The binding site on YacC, an uncharacterized protein from Escherichia coli O6:H1, mixes acidic and hydrophobic side chains on a mostly helical surface. A binder has to cover the nonpolar groups while compensating any carboxylates it takes out of water.

Target sequence: YALSESEAEDMADLTAVFVFLKNDCGYQNLPNGQIRRALVFFAQQNQWDLSNYDTFDMKALGEDSYRDLSGIGIPVAKKCKALARDSLSLLAYVK

Starting antibody Fv: VH: QVQLVQSGAEVKKPGASVKVSCKAFGYASTFSIIHWVRQAPGQGLEWVGWIIPVFGKTNYAQKFQGRVTMTRDTSISTAYMELSRLRSDDTAVYYCARTRFSPLPFSIWGQGTMVTVSS VL: DIQMTQSPSSVSASVGDRVTIACRASESISNDLNWYQQRPGKAPQLLIYAASRLYSGVPSRFSGSGSGTDFTLTINSLQPEDFATYYCQQAYSTPWTFGGGTKLEIK

Folding the sequences together gives this model.
């Protein structure tokens, strides 16, 4: 079975976390290839079928997720620390 | 796919506390908001508060300030709501529900946990 | 706190009827209003968000309209599965508040 709209939105949220780390938290040197592989690994762990991924406007979903994340009323430094703690470990499963 | 599964029904005496759990299955909701909403028998829905699991940040409705504590354990993808100094009018079904980082909408709900407060 | 007033509190209607449910906010909430359906013994389910946007998988006989303080849920050509309780909910500011509910019953 293929991605649901909710699963596509969850992928967009995780993508937005890595974008936030790169753009706002000083992680601009994170390899895009490793991030992509981590996202695929994450989808596989959840048994998501990515065959229809390209049918979603993932750029728009990601931009919405990034805007919402940026708008949460928490200092950027605190967001960066928590997001790095909880998302960078995904990169350890892929190289 | 994504499911929220809550702990079982509880019967408590006035003055006691209750702690309800909400476990995320499938995709972990680390990057979303977990809300708690209650419904007294035959009544409408009342928002209790939220927690943002990734940040640990909480926001409680003023009615529950001082009596409610929301926590989480990210290692098991579980959020908790603890309500203390229980009264009979706290008898309700307590739901957890998930939103993305935006305030809209409650698209995924747990099955509910009945909490009965009786002497 | 933003109070949500929902009317009527109950409606008796027949299969095939058109039903309209009103929701009024105590202050402007722009279009930050959601509608939920709750069947007996079940958790609520999202129908409409942002006042008028149909959630994925919801039948097109449901529609929402309004902005500011006055909002409407319309159900065209009622089906047997539509007999449930309906809640509006503002998503403009915390605490998130709900209308008192409208019970839709078979006539």
């Amino acid at each position: 079975y293929a991605l649901s709209e909710s699963e596509a939105e969850d992928m967009a949220d995780l993508t937005a976390v890595f974008v936030f780390l790169k753009n706002d938290c000083g992680y601009q040197n994170l390899p895009n290839g490793q991030i992509r592989r981590a996202l695929v690994f994450f989808a596989q762990q959840n048994q998501w079928d990515l065959s229809n991924y390209d049918t979603f406007d993932m750029k728009a979903l990601g931009e919405d997720s990034y805007r919402d994340l940026s708008g949460i009323g928490i200092p950027v430094a605190k967001k960066c620390k928590a997001l790095a703690r909880d998302s960078l470990s995904l990169l350890a499963y892929v190289k | 796919q994504v499911q929220l599964v809550q702990s079982g029904a509880e019967v408590k005496k006035p003055g006691a506390s209750v702690k309800v759990s909400c476990k995320a299955f499938g995709y972990a909701s680390t990057f979303s908001i977990i809300h708690w909403v209650r419904q007294a028998p035959g009544q409408g829905l009342e928002w209790v508060g939220w927690i943002i699991p990734v940040f640990g940040k909480t926001n409680y409705a003023q009615k529950f300030q001082g009596r409610v504590t929301m926590t989480r354990d990210t290692s098991i993808s579980t959020a908790y709501m603890e309500l203390s100094r229980l009264r009979s009018d706290d008898t309700a079904v307590y739901y957890c529900a998930r939103t993305r980082f935006s305030p809209l909408p409650f698209s995924i709900w747990g099955q509910g946990t009945m909490v009965t407060v009786s002497s | 706190d933003i109070q949500m007033t929902q009317s009527p509190s109950s409606v008796s209607a027949s299969v095939g009827d058109r039903v309209t449910i009103a929701c009024r906010a105590s202050e402007s909430i722009s279009n930050d209003l959601n509608w939920y359906q709750q069947r007996p013994g079940k958790a609520p389910q999202l129908l409409i968000y942002a006042a008028s946007r149909l959630y994925s998988g919801v039948p097109s006989r449901f529609s929402g309209s309004g902005s500011g303080t006055d909002f409407t849920l319309t159900i065209n050509s009622l089906q047997p599965e539509d007999f449930a309780t309906y809640y509006c909910q503002q998503a403009y500011s915390t605490p998130w508040t709900f209308g008192g509910g409208t019970k839709l019953e078979i006539k």

All structures and effects on binding are computed, not measured. Numbering runs sequentially along each chain. Binder residues are marked heavy or light, and unmarked residues belong to the target.

## Trial 1: heavy K57Q and F101L

In the starting design, heavy Lys57 rests against Ile74, and heavy Phe101 against Asp68, Leu69 and Ile72. Changing both probably destabilizes the predicted complex, so the start remains the running best. The variant cannot be placed reliably, leaving the cause open.

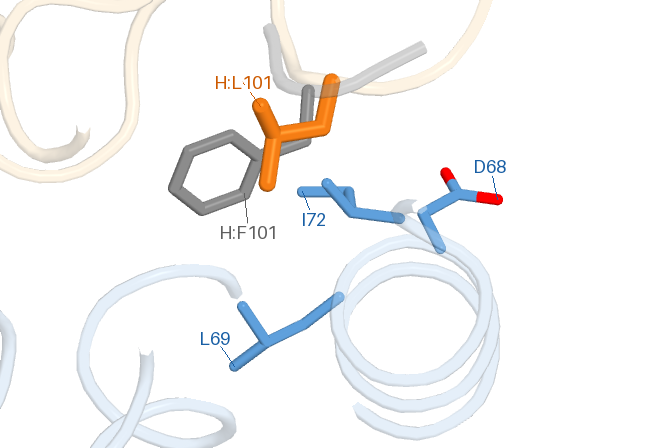
Heavy F101L beside Asp68, Leu69 and Ile72, with the old side chain gray, the new one orange and target residues blue. Here and below, any dashes link polar atoms that lie close in one sampled model; the discussion ignores those that don't recur across predictions.

## Trial 2: heavy T99S and light Y55R

Neither heavy Thr99 in CDR-H3 nor light Tyr55 in CDR-L2 touches the target consistently. The pair of changes comes out ahead in the prediction and is carried forward. Neither new residue makes a lasting contact, and heavy Tyr27 loses a backbone hydrogen bond to Asn46, so the contacts do not explain the gain.

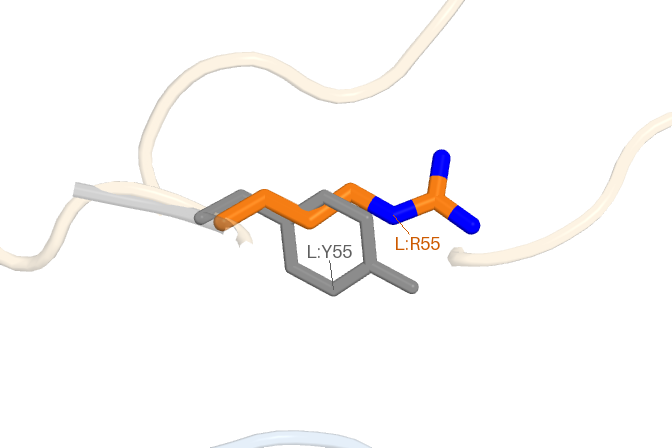
Light Y55R, with the old binder laid onto the new pose and no target residue close enough to draw.

## Trial 3: heavy T30I and K57Y

Heavy Thr30 in CDR-H1 grazes Asp86, while heavy Lys57 in CDR-H2 lies against Ile74. The variant comes out about level in the prediction and is not kept. Heavy Ile30 reaches Val17, and heavy Tyr57 covers Ile72 and Ile74. Losses nearby may offset this, as heavy Phe55 leaves Ile72 and heavy Phe101 leaves Leu69.

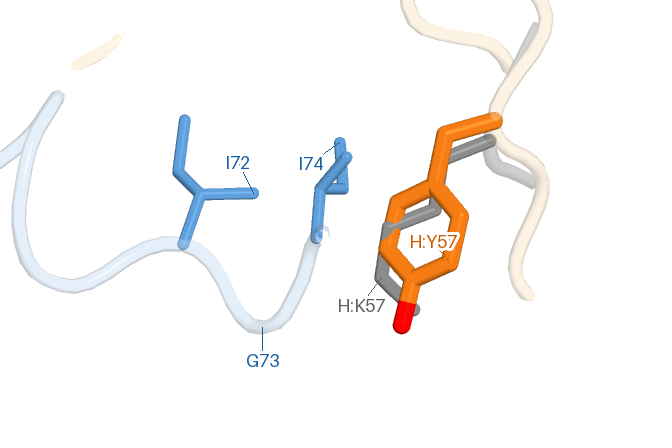
Heavy K57Y beside Ile72, Gly73 and Ile74.

## Trial 4: heavy K57H and F101L

In the running best, heavy Lys57 touches Ile74 and heavy Phe101 in CDR-H3 touches Leu69. These changes are predicted to destabilize the complex and are dropped. The pose shifts, with heavy His57 against Ile72 and Ile74 and heavy Leu101 only brushing Asp13 and Asp68. Leucine may be too small to reach the hydrophobic surface, consistent with trial 1, though neither trial isolates it.

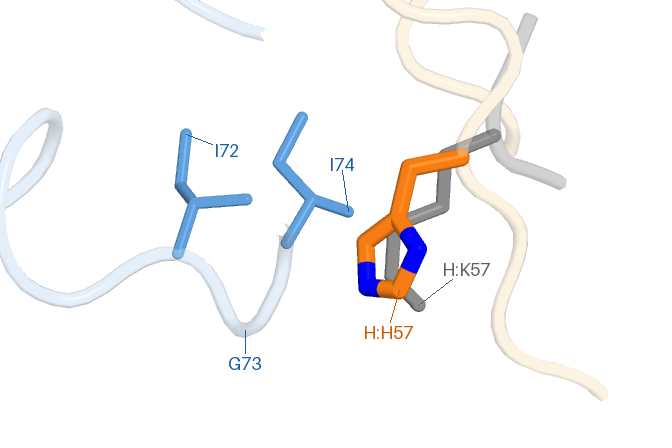
Heavy K57H beside Ile72, Gly73 and Ile74.

## Trial 5: heavy V54R and R98L

Heavy Val54 in CDR-H2 sits against Ala82, Leu83 and Asp86, its backbone hydrogen-bonded to Arg85. Heavy Arg98 in CDR-H3 forms a salt bridge with Asp10. The variant comes out far behind in the prediction and is discarded. No reliable pose emerges, but crowding beside Arg85 and removing a partner of Asp10 are both plausible costs.

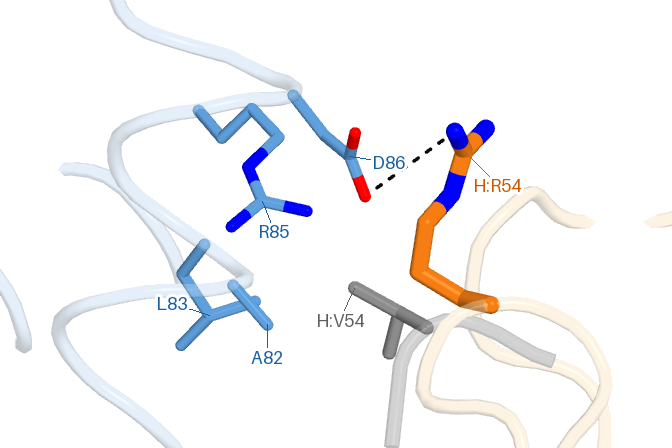
Heavy V54R beside Ala82, Leu83, Arg85 and Asp86.

## Trial 6: heavy T30I

Heavy Thr30, in marginal contact with Asp86, now changes alone. Predicted stability is essentially unchanged, and threonine stays. The isoleucine settles against Asp86 as heavy Val54 loses that contact, apparently an even trade.

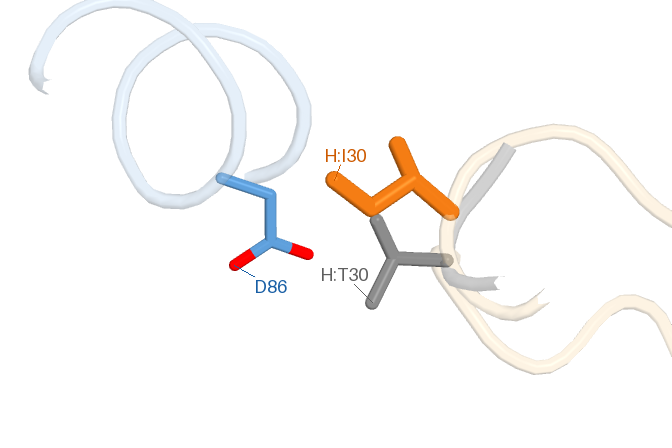
Heavy T30I beside Asp86.

## Trial 7: heavy Y27M and R100K

Heavy Tyr27 in CDR-H1 here touches Phe42 and Leu90 and hydrogen-bonds to the Asp86 backbone. Heavy Arg100 in CDR-H3 forms salt bridges with Glu9 and Asp13. The prediction is roughly a tie, so the running best stands. Heavy Met27 meets Phe42, Gln45 and Asn46, while heavy Lys100 pairs with Glu9 and Asp10. Each probably preserves the essential property, nonpolar bulk in one case and positive charge in the other.

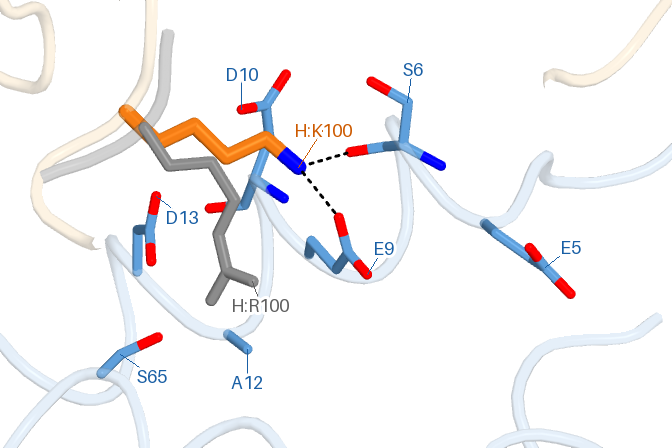
Heavy R100K among target residues including Ser6, Glu9, Asp10 and Asp13.

## Trial 8: heavy K57Y and L104R

Heavy Lys57 contacts Ile74, whereas heavy Leu104 in CDR-H3 has no regular partner. Together the changes are predicted to stabilize the complex slightly, and both are kept. Heavy Tyr57 retains Ile74, and heavy Arg104 adds a salt bridge to Asp68. That bridge is the likelier contributor, since the tyrosine brought no net gain in trial 3, but neither change is tested alone.

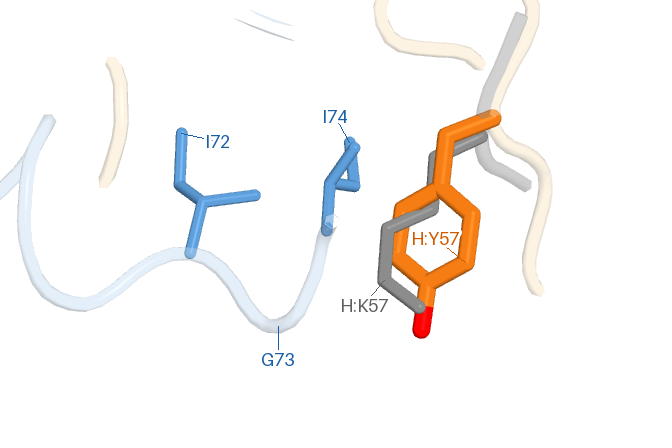
Heavy K57Y with Ile72, Gly73 and Ile74.

## Trial 9: heavy R100Y

Heavy Arg100 pairs with Glu9 and Asp13 and hydrogen-bonds to Ser65. Tyrosine comes out behind in the prediction, so arginine stays. The ring lies along Ser6, Glu9, Asp10 and Asp13 and hydrogen-bonds to the Ser6 backbone, but cannot form salt bridges. Given the tolerance of lysine in trial 7, this acidic cluster appears to favor charge over coverage.

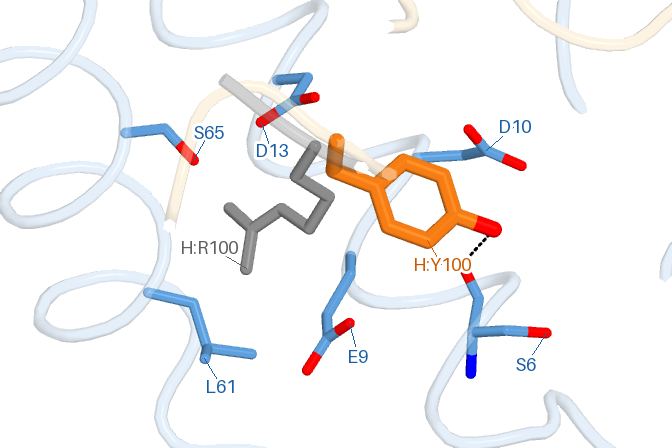
Heavy R100Y beside Ser6, Glu9, Asp10, Asp13, Leu61 and Ser65.

## Trial 10: heavy P105A and F106L

Heavy Pro105 and heavy Phe106 lie in CDR-H3 without persistent target contacts. Replacing them is predicted to stabilize the complex, giving a new running best. The replacements also stay off the target, but heavy Arg100 exchanges its bonds to Asp13 and Ser65 for a salt bridge with Asp10 and hydrogen bonds with Ser6. The smaller side chains may let the loop seat that arginine more favorably.

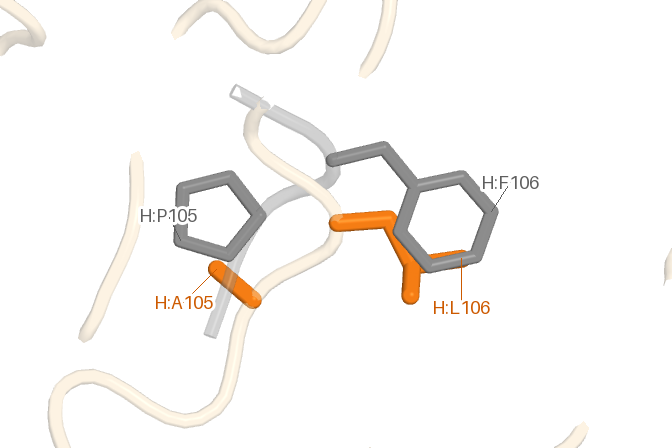
Heavy P105A and F106L, with no target residue near enough to draw.

## Trial 11: heavy A28Y

Heavy Ala28 in CDR-H1 rests on Phe42. Tyrosine comes out ahead in the prediction and is carried forward. It holds no consistent contact with the target, even at Phe42, so the contacts leave the gain unexplained.

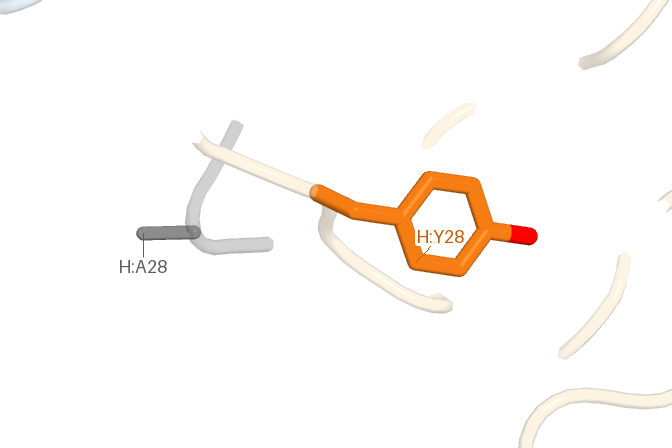
Heavy A28Y, with the old binder laid onto the new pose and no target residue within drawing range.

## Trial 12: heavy F101I and light Y49K

Heavy Phe101 touches Asp13, Leu69 and Ile72, with a backbone hydrogen bond to Asp13. Light Tyr49, in the framework, hydrogen-bonds to Glu5. The changes leave predicted stability about the same and are not adopted. Heavy Ile101 contacts Ser65 and Ile72, and light Lys49 forms salt bridges with Glu5 and Glu9. The added charge pairing may compensate for the lost ring.

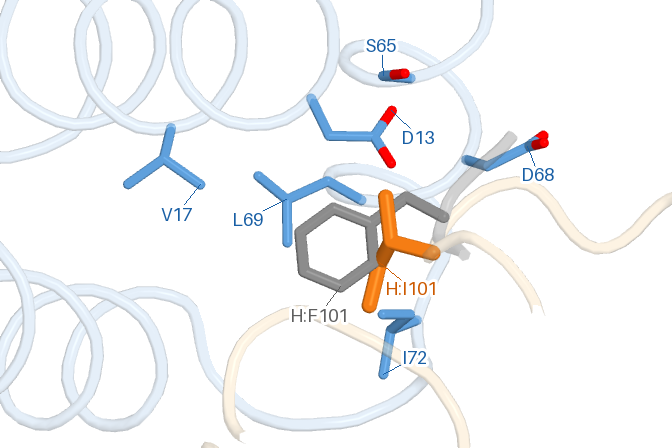
Heavy F101I beside Asp13, Val17, Ser65, Asp68, Leu69 and Ile72.

## Trial 13: heavy Y27H and R104H

Heavy Tyr27 now lies among Asp10, Phe42, Asn46 and Trp48, and heavy Arg104 leans on Asp68. The two histidines are predicted to destabilize the complex greatly and are rejected. Heavy His27 hydrogen-bonds to Asp10 but loses Phe42, while heavy His104 hydrogen-bonds to Asp68. Packing around Leu83 and Asp86 also thins. Reduced hydrophobic cover and lost positive charge could both contribute.

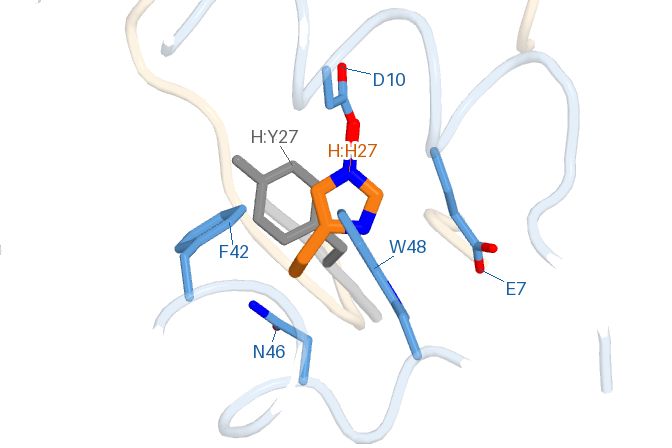
Heavy Y27H beside Glu7, Asp10, Phe42, Asn46 and Trp48.

## Trial 14: heavy F55D

Heavy Phe55 in CDR-H2 nestles among Leu69, Ile74, Lys79, Ala82 and Leu83. With aspartate, the design falls far behind in the prediction, and the running best stands. There is no dependable pose to inspect. A short carboxylate probably cannot fill this largely nonpolar pocket and is costly to strip of water, even near Lys79.

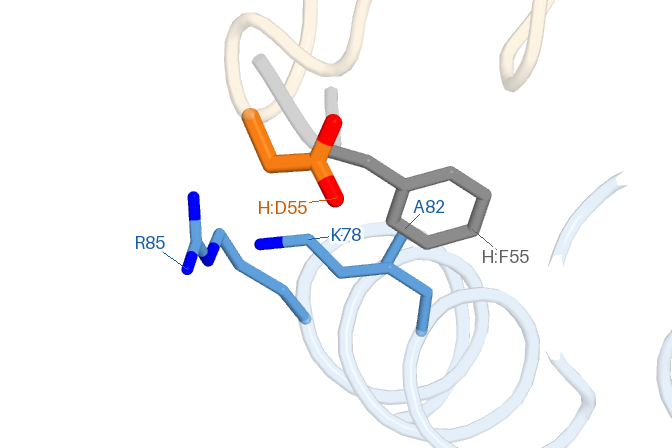
Heavy F55D near Lys78, Ala82 and Arg85, with the old binder laid onto the new pose.

## Trial 15: light R55H

Light Arg55 by now forms salt bridges with Glu5 and Glu9. Histidine comes out about even in the prediction and is not kept. It has no lasting target contact, but light Arg53 picks up a salt bridge to Glu5, suggesting that a neighboring cation can stand in.

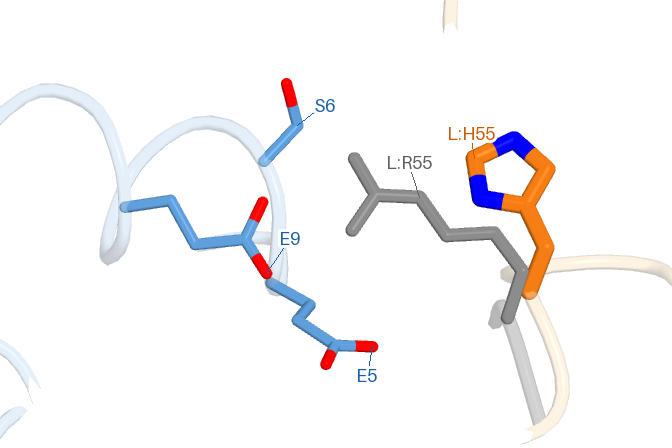
Light R55H beside Glu5, Ser6 and Glu9.

## Trial 16: light S56N

Light Ser56 in CDR-L2 touches Glu5 and hydrogen-bonds to it through the backbone. Asparagine is predicted to destabilize the complex, so serine stays. Both interactions survive, and the local contacts offer no explanation. Farther away, heavy Tyr27 loses Asn46 and Trp48, and heavy Ser102 loses Ser65, perhaps because the larger side chain nudges the binder.

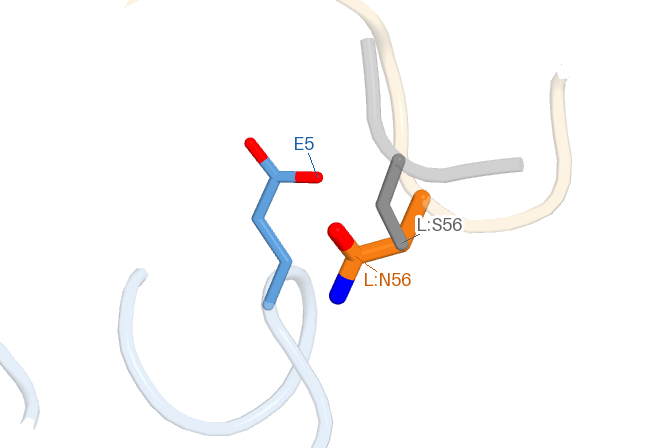
Light S56N beside Glu5.

## Trial 17: heavy F31Y and light R55Y

Heavy Phe31 in CDR-H1 contacts Val17, Leu83 and Asp86, while light Arg55 pairs with Glu5 and Glu9. The variant comes out behind in the prediction and is dropped. Heavy Tyr31 keeps those contacts, adding Leu14 and a hydrogen bond to Ser87, while light Tyr55 disengages. Unlike in trial 15, no substitute salt bridge appears, which may be the cost. The added hydroxyl could also disturb packing, as heavy Val54 loses Leu83.

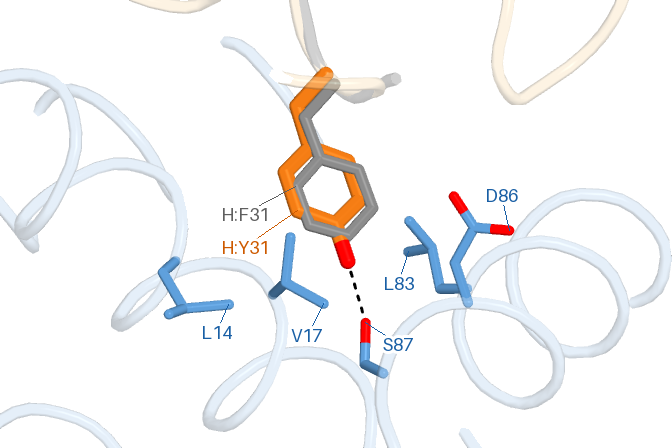
Heavy F31Y beside Leu14, Val17, Leu83, Asp86 and Ser87.

## The resulting design

The overall best is the design from trial 11, which comes out far ahead of the start in the prediction, with moderate confidence in its modelled interface. It carries heavy A28Y, K57Y, T99S, L104R, P105A and F106L, plus light Y55R.

Final sequence: VH: QVQLVQSGAEVKKPGASVKVSCKAFGYYSTFSIIHWVRQAPGQGLEWVGWIIPVFGYTNYAQKFQGRVTMTRDTSISTAYMELSRLRSDDTAVYYCARSRFSPRALSIWGQGTMVTVSS VL: DIQMTQSPSSVSASVGDRVTIACRASESISNDLNWYQQRPGKAPQLLIYAASRLRSGVPSRFSGSGSGTDFTLTINSLQPEDFATYYCQQAYSTPWTFGGGTKLEIK

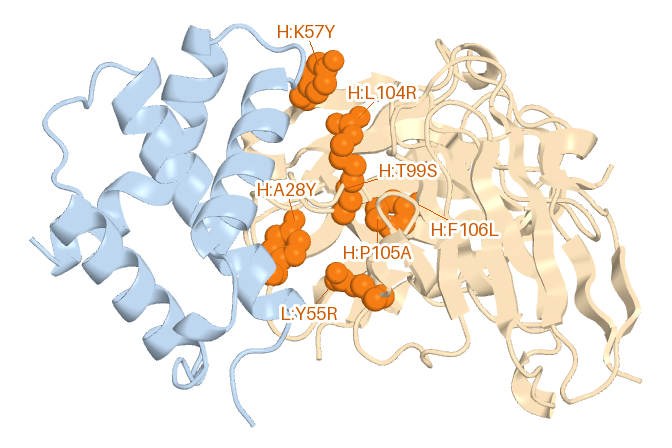
The final complex, with the target pale blue, the binder pale orange and side chains that differ from the start as orange spheres.

The predictions favor a hydrophobic center: an aromatic ring at heavy 55 between Leu69, Ile74 and Leu83, flanked by compact valine at heavy 54 and phenylalanine at heavy 31. Heavy 27 and heavy 101 suit large, mostly nonpolar side chains facing Phe42 and Ile72 respectively. Only heavy 55 is tested alone, so the other preferences are less certain.

Around that center, they favor cations facing the carboxylates: arginine or possibly lysine at heavy 100 for Glu9 and Asp10, probably arginine at heavy 104 near Asp68, and a positive residue in or beside CDR-L2 for Glu5. Predicted gains also come from positions off the target, with tyrosine at heavy 28 and the alanine and leucine pair at heavy 105 and 106.

The predictions argue against acid in the heavy 55 pocket, a neutral ring at heavy 100 and asparagine in place of light Ser56. They also disfavor heavy V54R with R98L, histidines at both heavy 27 and 104, and heavy F31Y with light R55Y, and they give reason to be wary of leucine at heavy 101.